# Fitting a minibinder to a GntR-type helix-turn-helix domain

How do you cover a protein surface that is both greasy and charged? This site, on an HTH gntR-type domain-containing protein from Actinocatenispora, puts methionine and tryptophan beside several arginines and loops with exposed backbone. A binder has to bury the hydrocarbon without leaving polar groups stranded.

Target sequence: MCVAMLSGMEIRHGGPVPVWKQVADDIARRIKAGEFHKDDAIPSQTAMRQEYGIAIMTARRVIRDLQERELVYTVTGRGSYVRG

Starting binder, 93 residues: SQEEQDNRDLIENADILYYTVEQKLGAEEKARVERAIKAVMASGLSQREKGQRIYRIFARSYRKLAKVLPPDSFDLTLLRNIMQQIREMIRRA

The two are predicted to dock like this:
């Protein structure tokens, strides 16, 4: 049973969209929907692994994507937070 | 099982490699890498042999990427971390 069932989204492996992109898009949607406010922490890498059932390196790639999209900023040793 | 989790991790980590290879080295190289990884994963090889072959594919791709990316770049750092995880998997097998 994958952790994706706990988050309410279904992750598709082996298709044309990478797993990390699926998760990044879901977190972006949650930010835009107001689940997180400016400077709120988004799920940690470990929390993403638990919530989405993904590998740790996938979670690192997700955070990088969100940073590139200017949706989050990262404070080393503390976490990643929503950009205002 | 550990093997099922390891295989799931390998497939997800391969997605990362495919994206990076395509972006930096082009679609032809990505297709070559993807074909090689999929053949290993579909094989009847032992878990140890799968890990050894997957590691070599990542290492070959890493060497090519290192010619166009800085060693401290996010992409190369992530790939080194992935390769270390594969070494751990081989050790357990």
């Amino acid at each position: 049973m994958c952790v994706a069932m706990l988050s309410g989204m279904e992750i598709r492996h082996g298709g044309p969209v990478p797993v990390w992109k699926q998760v990044a898009d879901d977190i972006a949607r949650r930010i835009k929907a107001g689940e997180f406010h400016k400077d709120d922490a988004i799920p940690s890498q470990t929390a993403m692994r638990q919530e989405y059932g993904i590998a740790i390196m996938t979670a690192r790639r997700v955070i990088r994507d969100l940073q590139e999209r200017e949706l989050v900023y990262t404070v080393t040793g503390r976490g990643s937070y929503v950009r205002g | 099982s550990q093997e099922e989790q390891d295989n799931r991790d390998l497939i997800e980590n391969a997605d990362i490699l495919y994206y990076t290879v395509e972006q930096k080295l082009g679609a032809e190289e990505k297709a070559r890498v993807e074909r090689a990884i999929k053949a290993v994963m579909a094989s009847g090889l032992s878990q140890r042999e799968k890990g050894q072959r997957i590691y070599r594919i990542f290492a070959r791709s890493y060497r090519k990427l290192a010619k166009v990316l800085p060693p401290d770049s996010f992409d190369l750092t992530l790939l080194r971390n992935i390769m270390q995880q594969i070494r751990e998997m081989i050790r357990r097998a």

All structures and binding changes here are computational predictions, with no measurement to confirm them. The binder meets the target through its helices 1 and 4. Substitutions always refer to the binder, and each candidate is built on and compared with the reference, meaning the best design so far.

## 1. Asp9Leu/Asn81Leu

Asp9 in helix 1 grazes target Ala55, and Asn81 in helix 4 rests against target Met57. The Asp9Leu/Asn81Leu variant is predicted to bind about as well, so the starting design remains the reference. Each leucine repeats its predecessor's contact, suggesting that extra hydrocarbon finds little more to cover here.

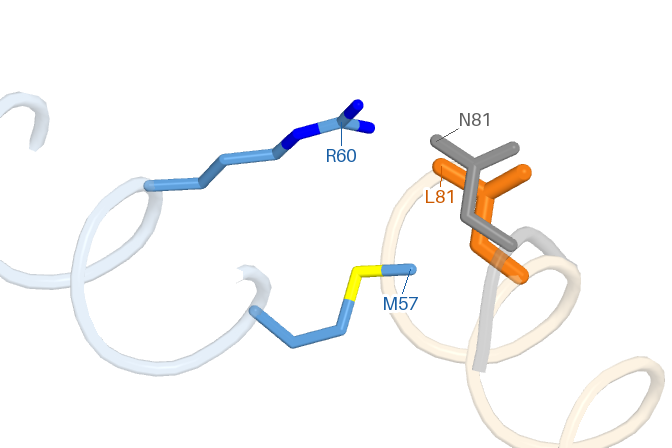
Asn81Leu near target Met57 and Arg60, with the old side chain gray, the new one orange and target residues blue. Here and below, any dashes link polar atoms that lie close in one sampled model; only those that persist from model to model count as bonds in the text.

## 2. Gln5Tyr/Glu12Val

Gln5 has no lasting partner. Glu12 hydrogen-bonds to target His13, Thr58 and the Ala55 backbone while lying against His13, Val19 and Ile54. This pair comes out as probably looser than the reference. Tyr5 also finds nothing, and Val12 only touches target Val19 and Ala55. Binder Asn13 picks up a hydrogen bond to target Thr58, apparently too little to replace the glutamate's network.

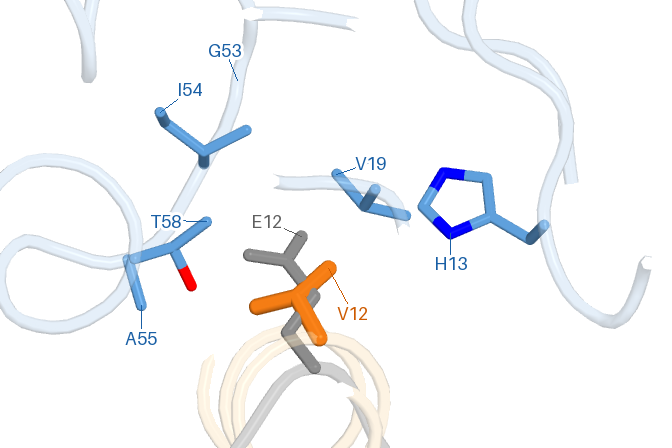
Glu12Val among target His13, Val19, Ala55 and Thr58.

## 3. Tyr19Trp/Phe74Tyr

Tyr19 sits against target Trp20 and Arg61, and Phe74 against target Arg61 and Arg64. With these substitutions, predicted binding is diminished. Trp19 touches target Pro18 and Trp20, while Tyr74 keeps Arg64 and hydrogen-bonds to the Arg60 backbone. Both rings leave Arg61, and binder Leu78 loses target Met57, which may outweigh the new bond.

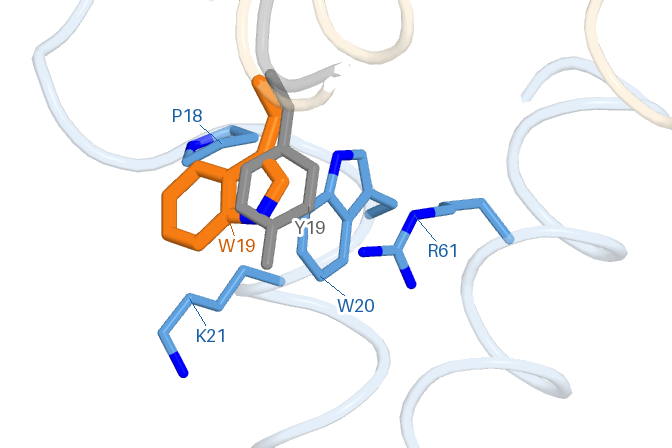
Tyr19Trp near target Pro18, Trp20 and Arg61.

## 4. Tyr19Asp/Phe74Ile

These replace the same two rings, both in contact with target Arg61. The variant is predicted to bind far worse. Asp19 still touches target Trp20 and forms a salt bridge with Arg61, but Ile74 reaches only Arg64, and binder Asp15 loses its hydrogen bond to the target Val19 backbone. An exposed ion pair seems a poor trade for broad aromatic faces.

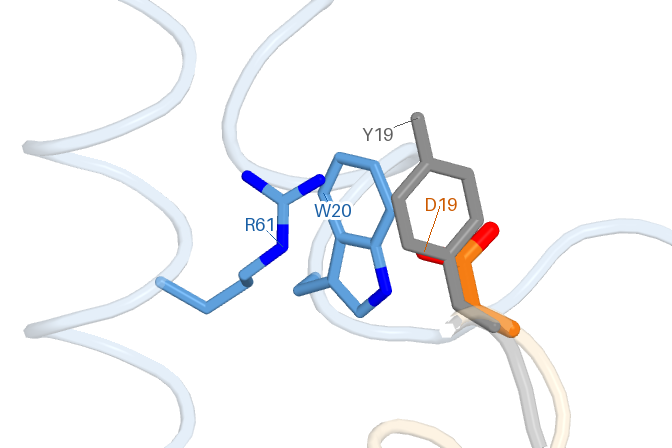
Tyr19Asp beside target Trp20 and Arg61.

## 5. Asp15Glu/Phe74Tyr

Asp15 touches target Pro18 and bonds to the Val19 backbone; Phe74 lies along target Arg61 and Arg64. The modelled complex is probably looser than the reference. Glu15 preserves the aspartate's contacts, but binder Glu12 loses target His13, and Tyr74 again trades Arg61 for the Arg60 backbone. Either the longer acid or the added hydroxyl could be responsible.

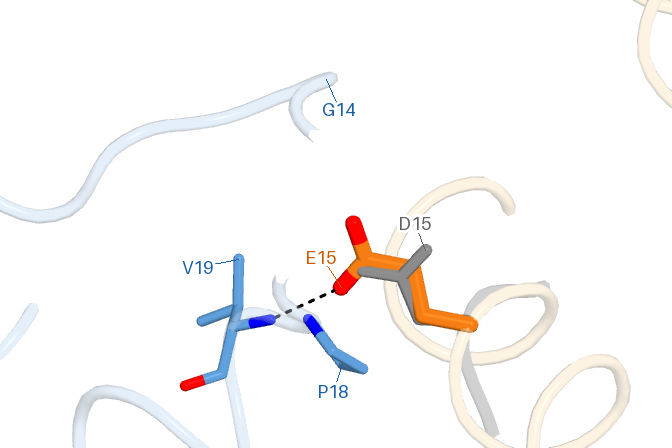
Asp15Glu near target Gly14, Pro18 and Val19.

## 6. Tyr19Phe/Leu78Val

Tyr19 contacts target Trp20 and Arg61, while Leu78 spans target Met57, Arg60 and Arg61. Here, computed binding is sharply diminished. Phe19 keeps the tyrosine's partners, whereas Val78 only brushes Met57. The shorter side chain probably leaves a gap, although the missing tyrosine hydroxyl may also contribute.

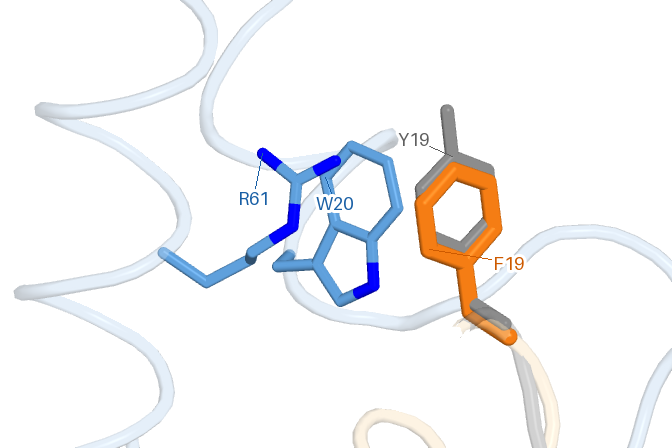
Tyr19Phe beside target Trp20 and Arg61.

## 7. Asp9Glu/Leu78Glu

Asp9 skims target Ala55, and Leu78 fills the space by target Met57, Arg60 and Arg61. The double glutamate variant is expected to bind worse. Glu9 settles against Ala55, but Glu78 retains only Met57, which binder Gln85 loses. No salt bridge appears, so position 78 seems to need the arginines' hydrocarbon stems more than their charge.

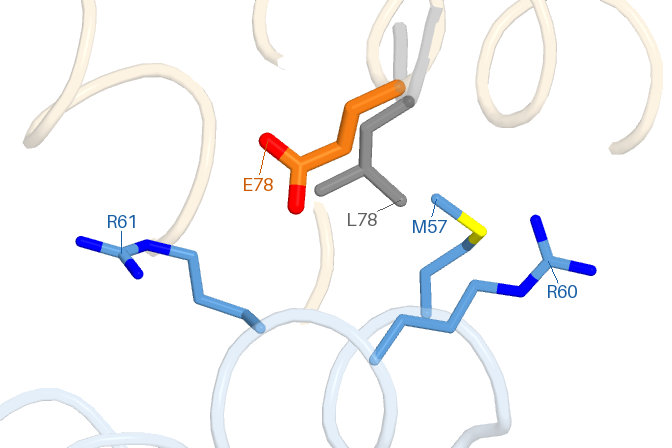
Leu78Glu among target Met57, Arg60 and Arg61.

## 8. Asp15Gly/Gln85Ile

Asp15 engages target Pro18 and the Val19 backbone, and Gln85 touches target Met57. The prediction is a probably looser complex. Ile85 keeps Met57, but Gly15 makes no stable contact and binder Ile16 loses target Arg61, despite a new salt bridge from binder Asp9 to target Arg49. Glycine removes a hydrogen-bonding side chain and may also destabilize the helix.

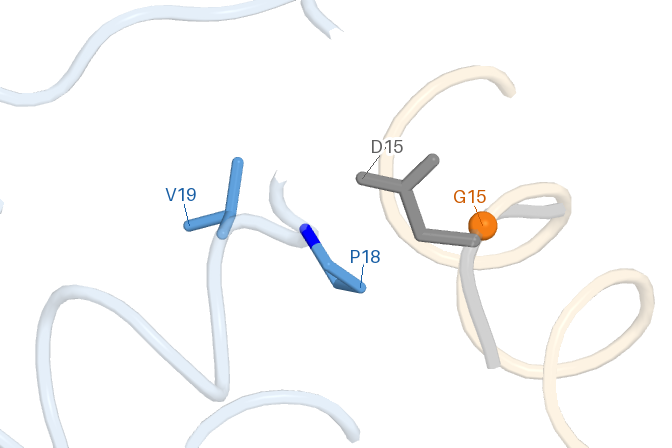
Asp15Gly near target Pro18 and Val19.

## 9. Asp9Asn/Asn13Arg

Asp9 and Asn13 make only glancing contact, with target Ala55 and Met57 respectively. For this mutant, predicted binding is greatly diminished. Neither new residue holds a partner. Binder Arg8 and Ile11 now touch target His13, while binder Glu12 loses it and Ile16 loses target Met57. Making the binder more positive opposite an arginine-rich surface may unsettle helix 1.

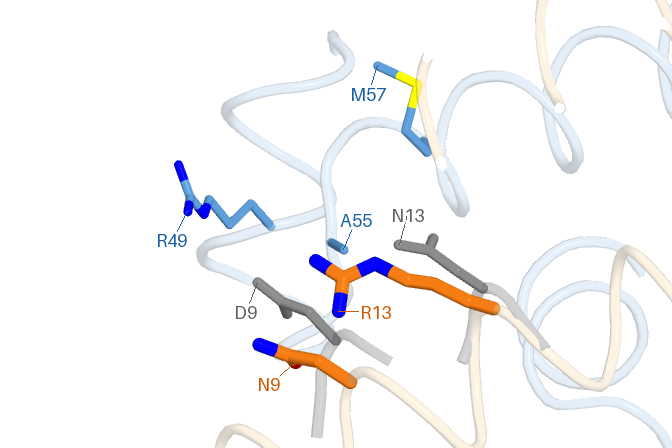
Asp9Asn/Asn13Arg near target Arg49, Ala55 and Met57.

## 10. Asp9Leu/Glu12Leu

Asp9 is at the fringe of target Ala55, while Glu12 bonds to target His13, Thr58 and the Ala55 backbone. The variant is predicted to bind far worse. Leu9 touches Ala55, and Leu12 lies against target Val19, Ile54 and Ala55 but cannot supply those hydrogen bonds. Since Asp9Leu was tolerated in candidate 1, losing the glutamate is the likelier cause.

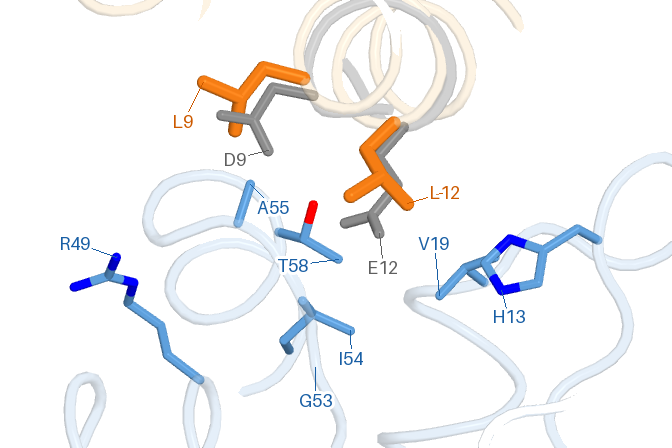
Asp9Leu/Glu12Leu near target His13, Val19, Ile54, Ala55 and Thr58.

## 11. Leu78Met/Asn81Glu

Leu78 contacts target Met57, Arg60 and Arg61; Asn81 contacts Met57. This pair is modelled as probably tighter and becomes the reference, carrying both substitutions forward. Met78 keeps the leucine's partners, and Glu81 adds a salt bridge to Arg60 while still touching Met57. Binder Ile11 gains target His13, though Phe74 loses Arg61 and Gln85 loses Met57. The salt bridge is a plausible source of the gain, but neither substitution is tested alone.

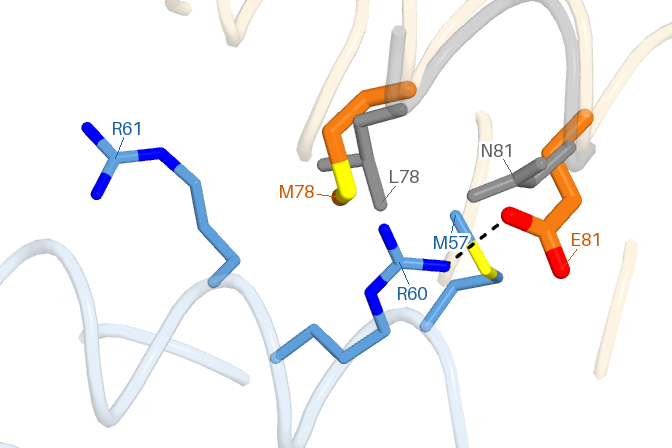
Leu78Met/Asn81Glu beside target Met57, Arg60 and Arg61.

## 12. Ile11Phe/Tyr19Phe

Ile11 leans on target His13, and Tyr19 on target Trp20 and Arg61. With both changed to phenylalanine, expected binding is diminished. Phe11 finds no regular partner, while Phe19 again keeps the tyrosine's contacts. The lost His13 contact could explain this, but a role for the hydroxyl cannot be excluded.

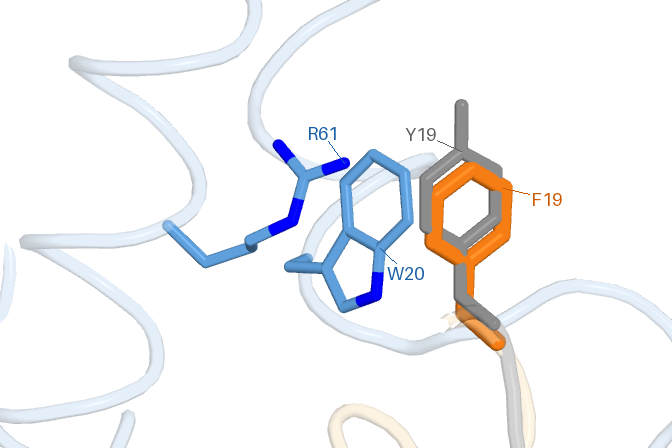
Tyr19Phe next to target Trp20 and Arg61.

## 13. Glu12Arg/Asp15Glu

Glu12 bonds to target His13, Thr58 and the Ala55 backbone, and Asp15 to the target Val19 backbone. The variant is predicted to bind far worse. Glu15 keeps its bond, and Arg12 bonds to His13 and touches Val19, but it gives up Thr58, Ile54 and Ala55. Binder Ile11 also loses His13. Arginine is a hydrogen-bond donor, probably ill suited to a niche that accommodates a carboxylate.

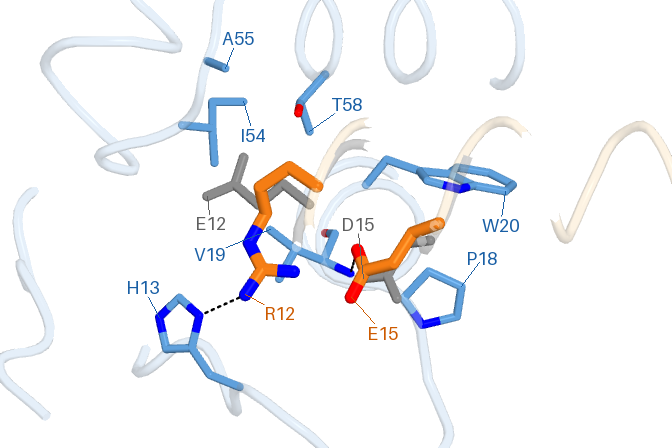
Glu12Arg/Asp15Glu near target His13, Pro18, Val19, Ala55 and Thr58.

## 14. Arg8Lys/Ile16Leu

Arg8 brushes target His13 and Gly53, while Ile16 meets target Met57 and Arg61. This candidate is computed to be probably looser. Leu16 adds target Trp20 and Thr58, and binder Phe74 regains Arg61. However, Lys8 only grazes Gly53, and binder Ile11 and Glu12 both lose His13. Releasing that target loop may cost more than the extra packing returns.

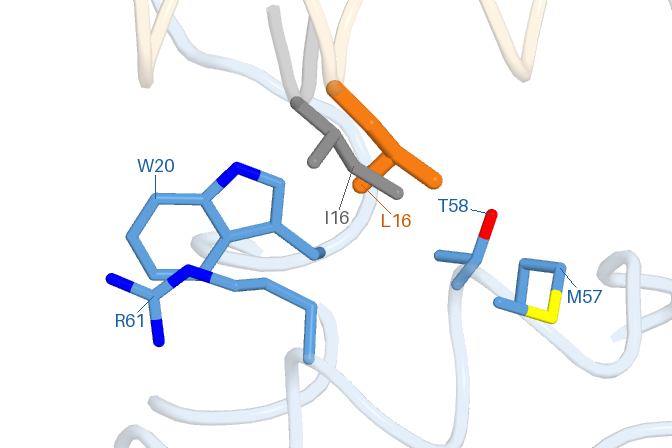
Ile16Leu among target Trp20, Met57, Thr58 and Arg61.

## 15. Ile16Arg/Tyr19Glu

Ile16 and Tyr19 together cover target Trp20, Met57 and Arg61. In this mutant, predicted binding is severely diminished. The model cannot place the binder reliably, so there are no new contacts to interpret. Putting charges on this largely nonpolar part of the binder plausibly disrupts the interface.

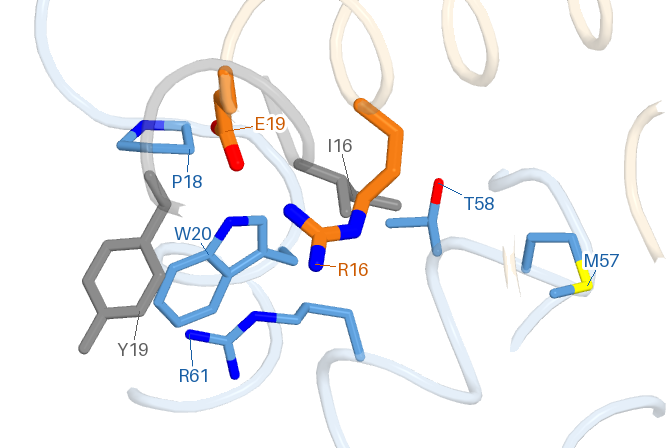
Ile16Arg/Tyr19Glu with target Trp20, Met57 and Arg61.

## 16. Tyr19Met/Glu81Ala

Tyr19 touches target Trp20 and Arg61; Glu81 touches target Met57 and pairs with Arg60. The variant is expected to bind far worse. Met19 keeps only Trp20 and Ala81 only Met57, so both arginines lose a partner, a likely reason for the drop. Binder Asp9 gains target Arg49 and Ala55, and Gln85 regains Met57, but packing around target His13 and the bond to the Val19 backbone are lost.

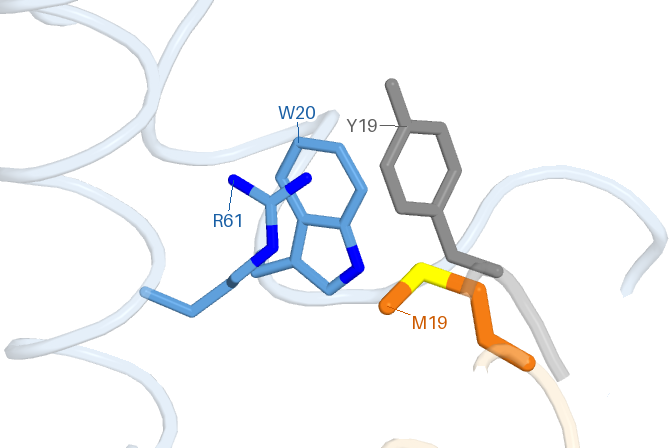
Tyr19Met beside target Trp20 and Arg61.

## 17. Asn13Phe/Met78Leu

Asn13 only just reaches target Met57, and Met78 spans target Met57, Arg60 and Arg61. The pair is predicted to be probably much tighter and becomes the reference. Phe13 covers target Ala55 and Met57, while the restored Leu78 keeps the methionine's partners. Binder Phe74 regains Arg61, and Ile16 loses Met57. Burying nonpolar surface under the new ring is an attractive explanation, though the return to leucine may contribute.

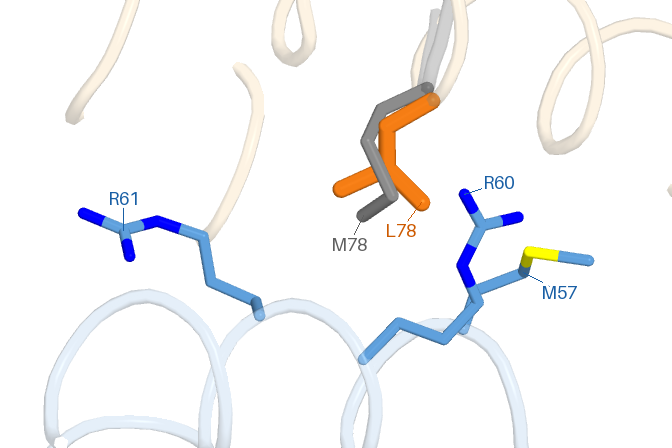
Met78Leu among target Met57, Arg60 and Arg61.

## The resulting design

Candidate 17 is the best overall, with a confidently modelled interface and much better predicted binding than the start. Its net substitutions are Asn13Phe and Asn81Glu.

Final sequence: SQEEQDNRDLIEFADILYYTVEQKLGAEEKARVERAIKAVMASGLSQREKGQRIYRIFARSYRKLAKVLPPDSFDLTLLREIMQQIREMIRRA

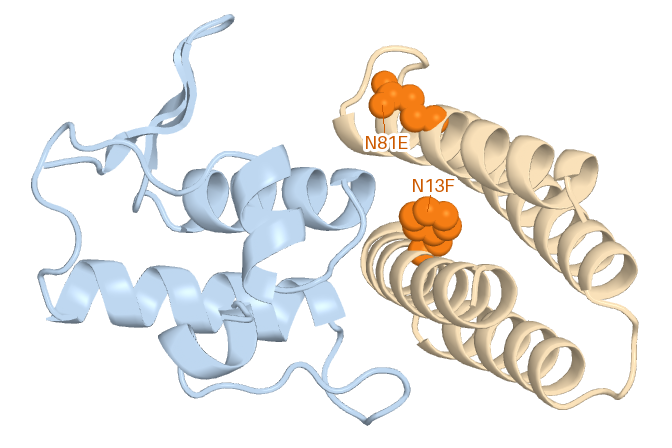
The final complex, with the target pale blue, the binder pale orange and side chains that differ from the start as orange spheres.

## What this target wants

On helix 1, the predictions favor glutamate at position 12 to hydrogen-bond with target His13, Thr58 and the Ala55 backbone, and aspartate at 15 for the Val19 backbone. They favor phenylalanine at 13 over target Ala55 and Met57, isoleucine at 16 against Arg61, and tyrosine at 19 across Trp20 and Arg61. Binder Arg8 and Ile11 help cover target His13.

On helix 4, they favor phenylalanine at 74 along target Arg61 and Arg64, leucine or perhaps methionine at 78, and glutamate at 81 to pair with Arg60. Binder Ile82 adds cover for Met57.

Because substitutions come in pairs, individual preferences remain inferences. Still, the predictions argue against replacing Glu12, shortening Leu78, swapping the rings at 19 and 74, or adding positive charge at 12, 13 or 16. Acids fare poorly at 19 and 78 even with target arginines nearby, so the favored approach is to preserve nonpolar packing and add a salt bridge beside it.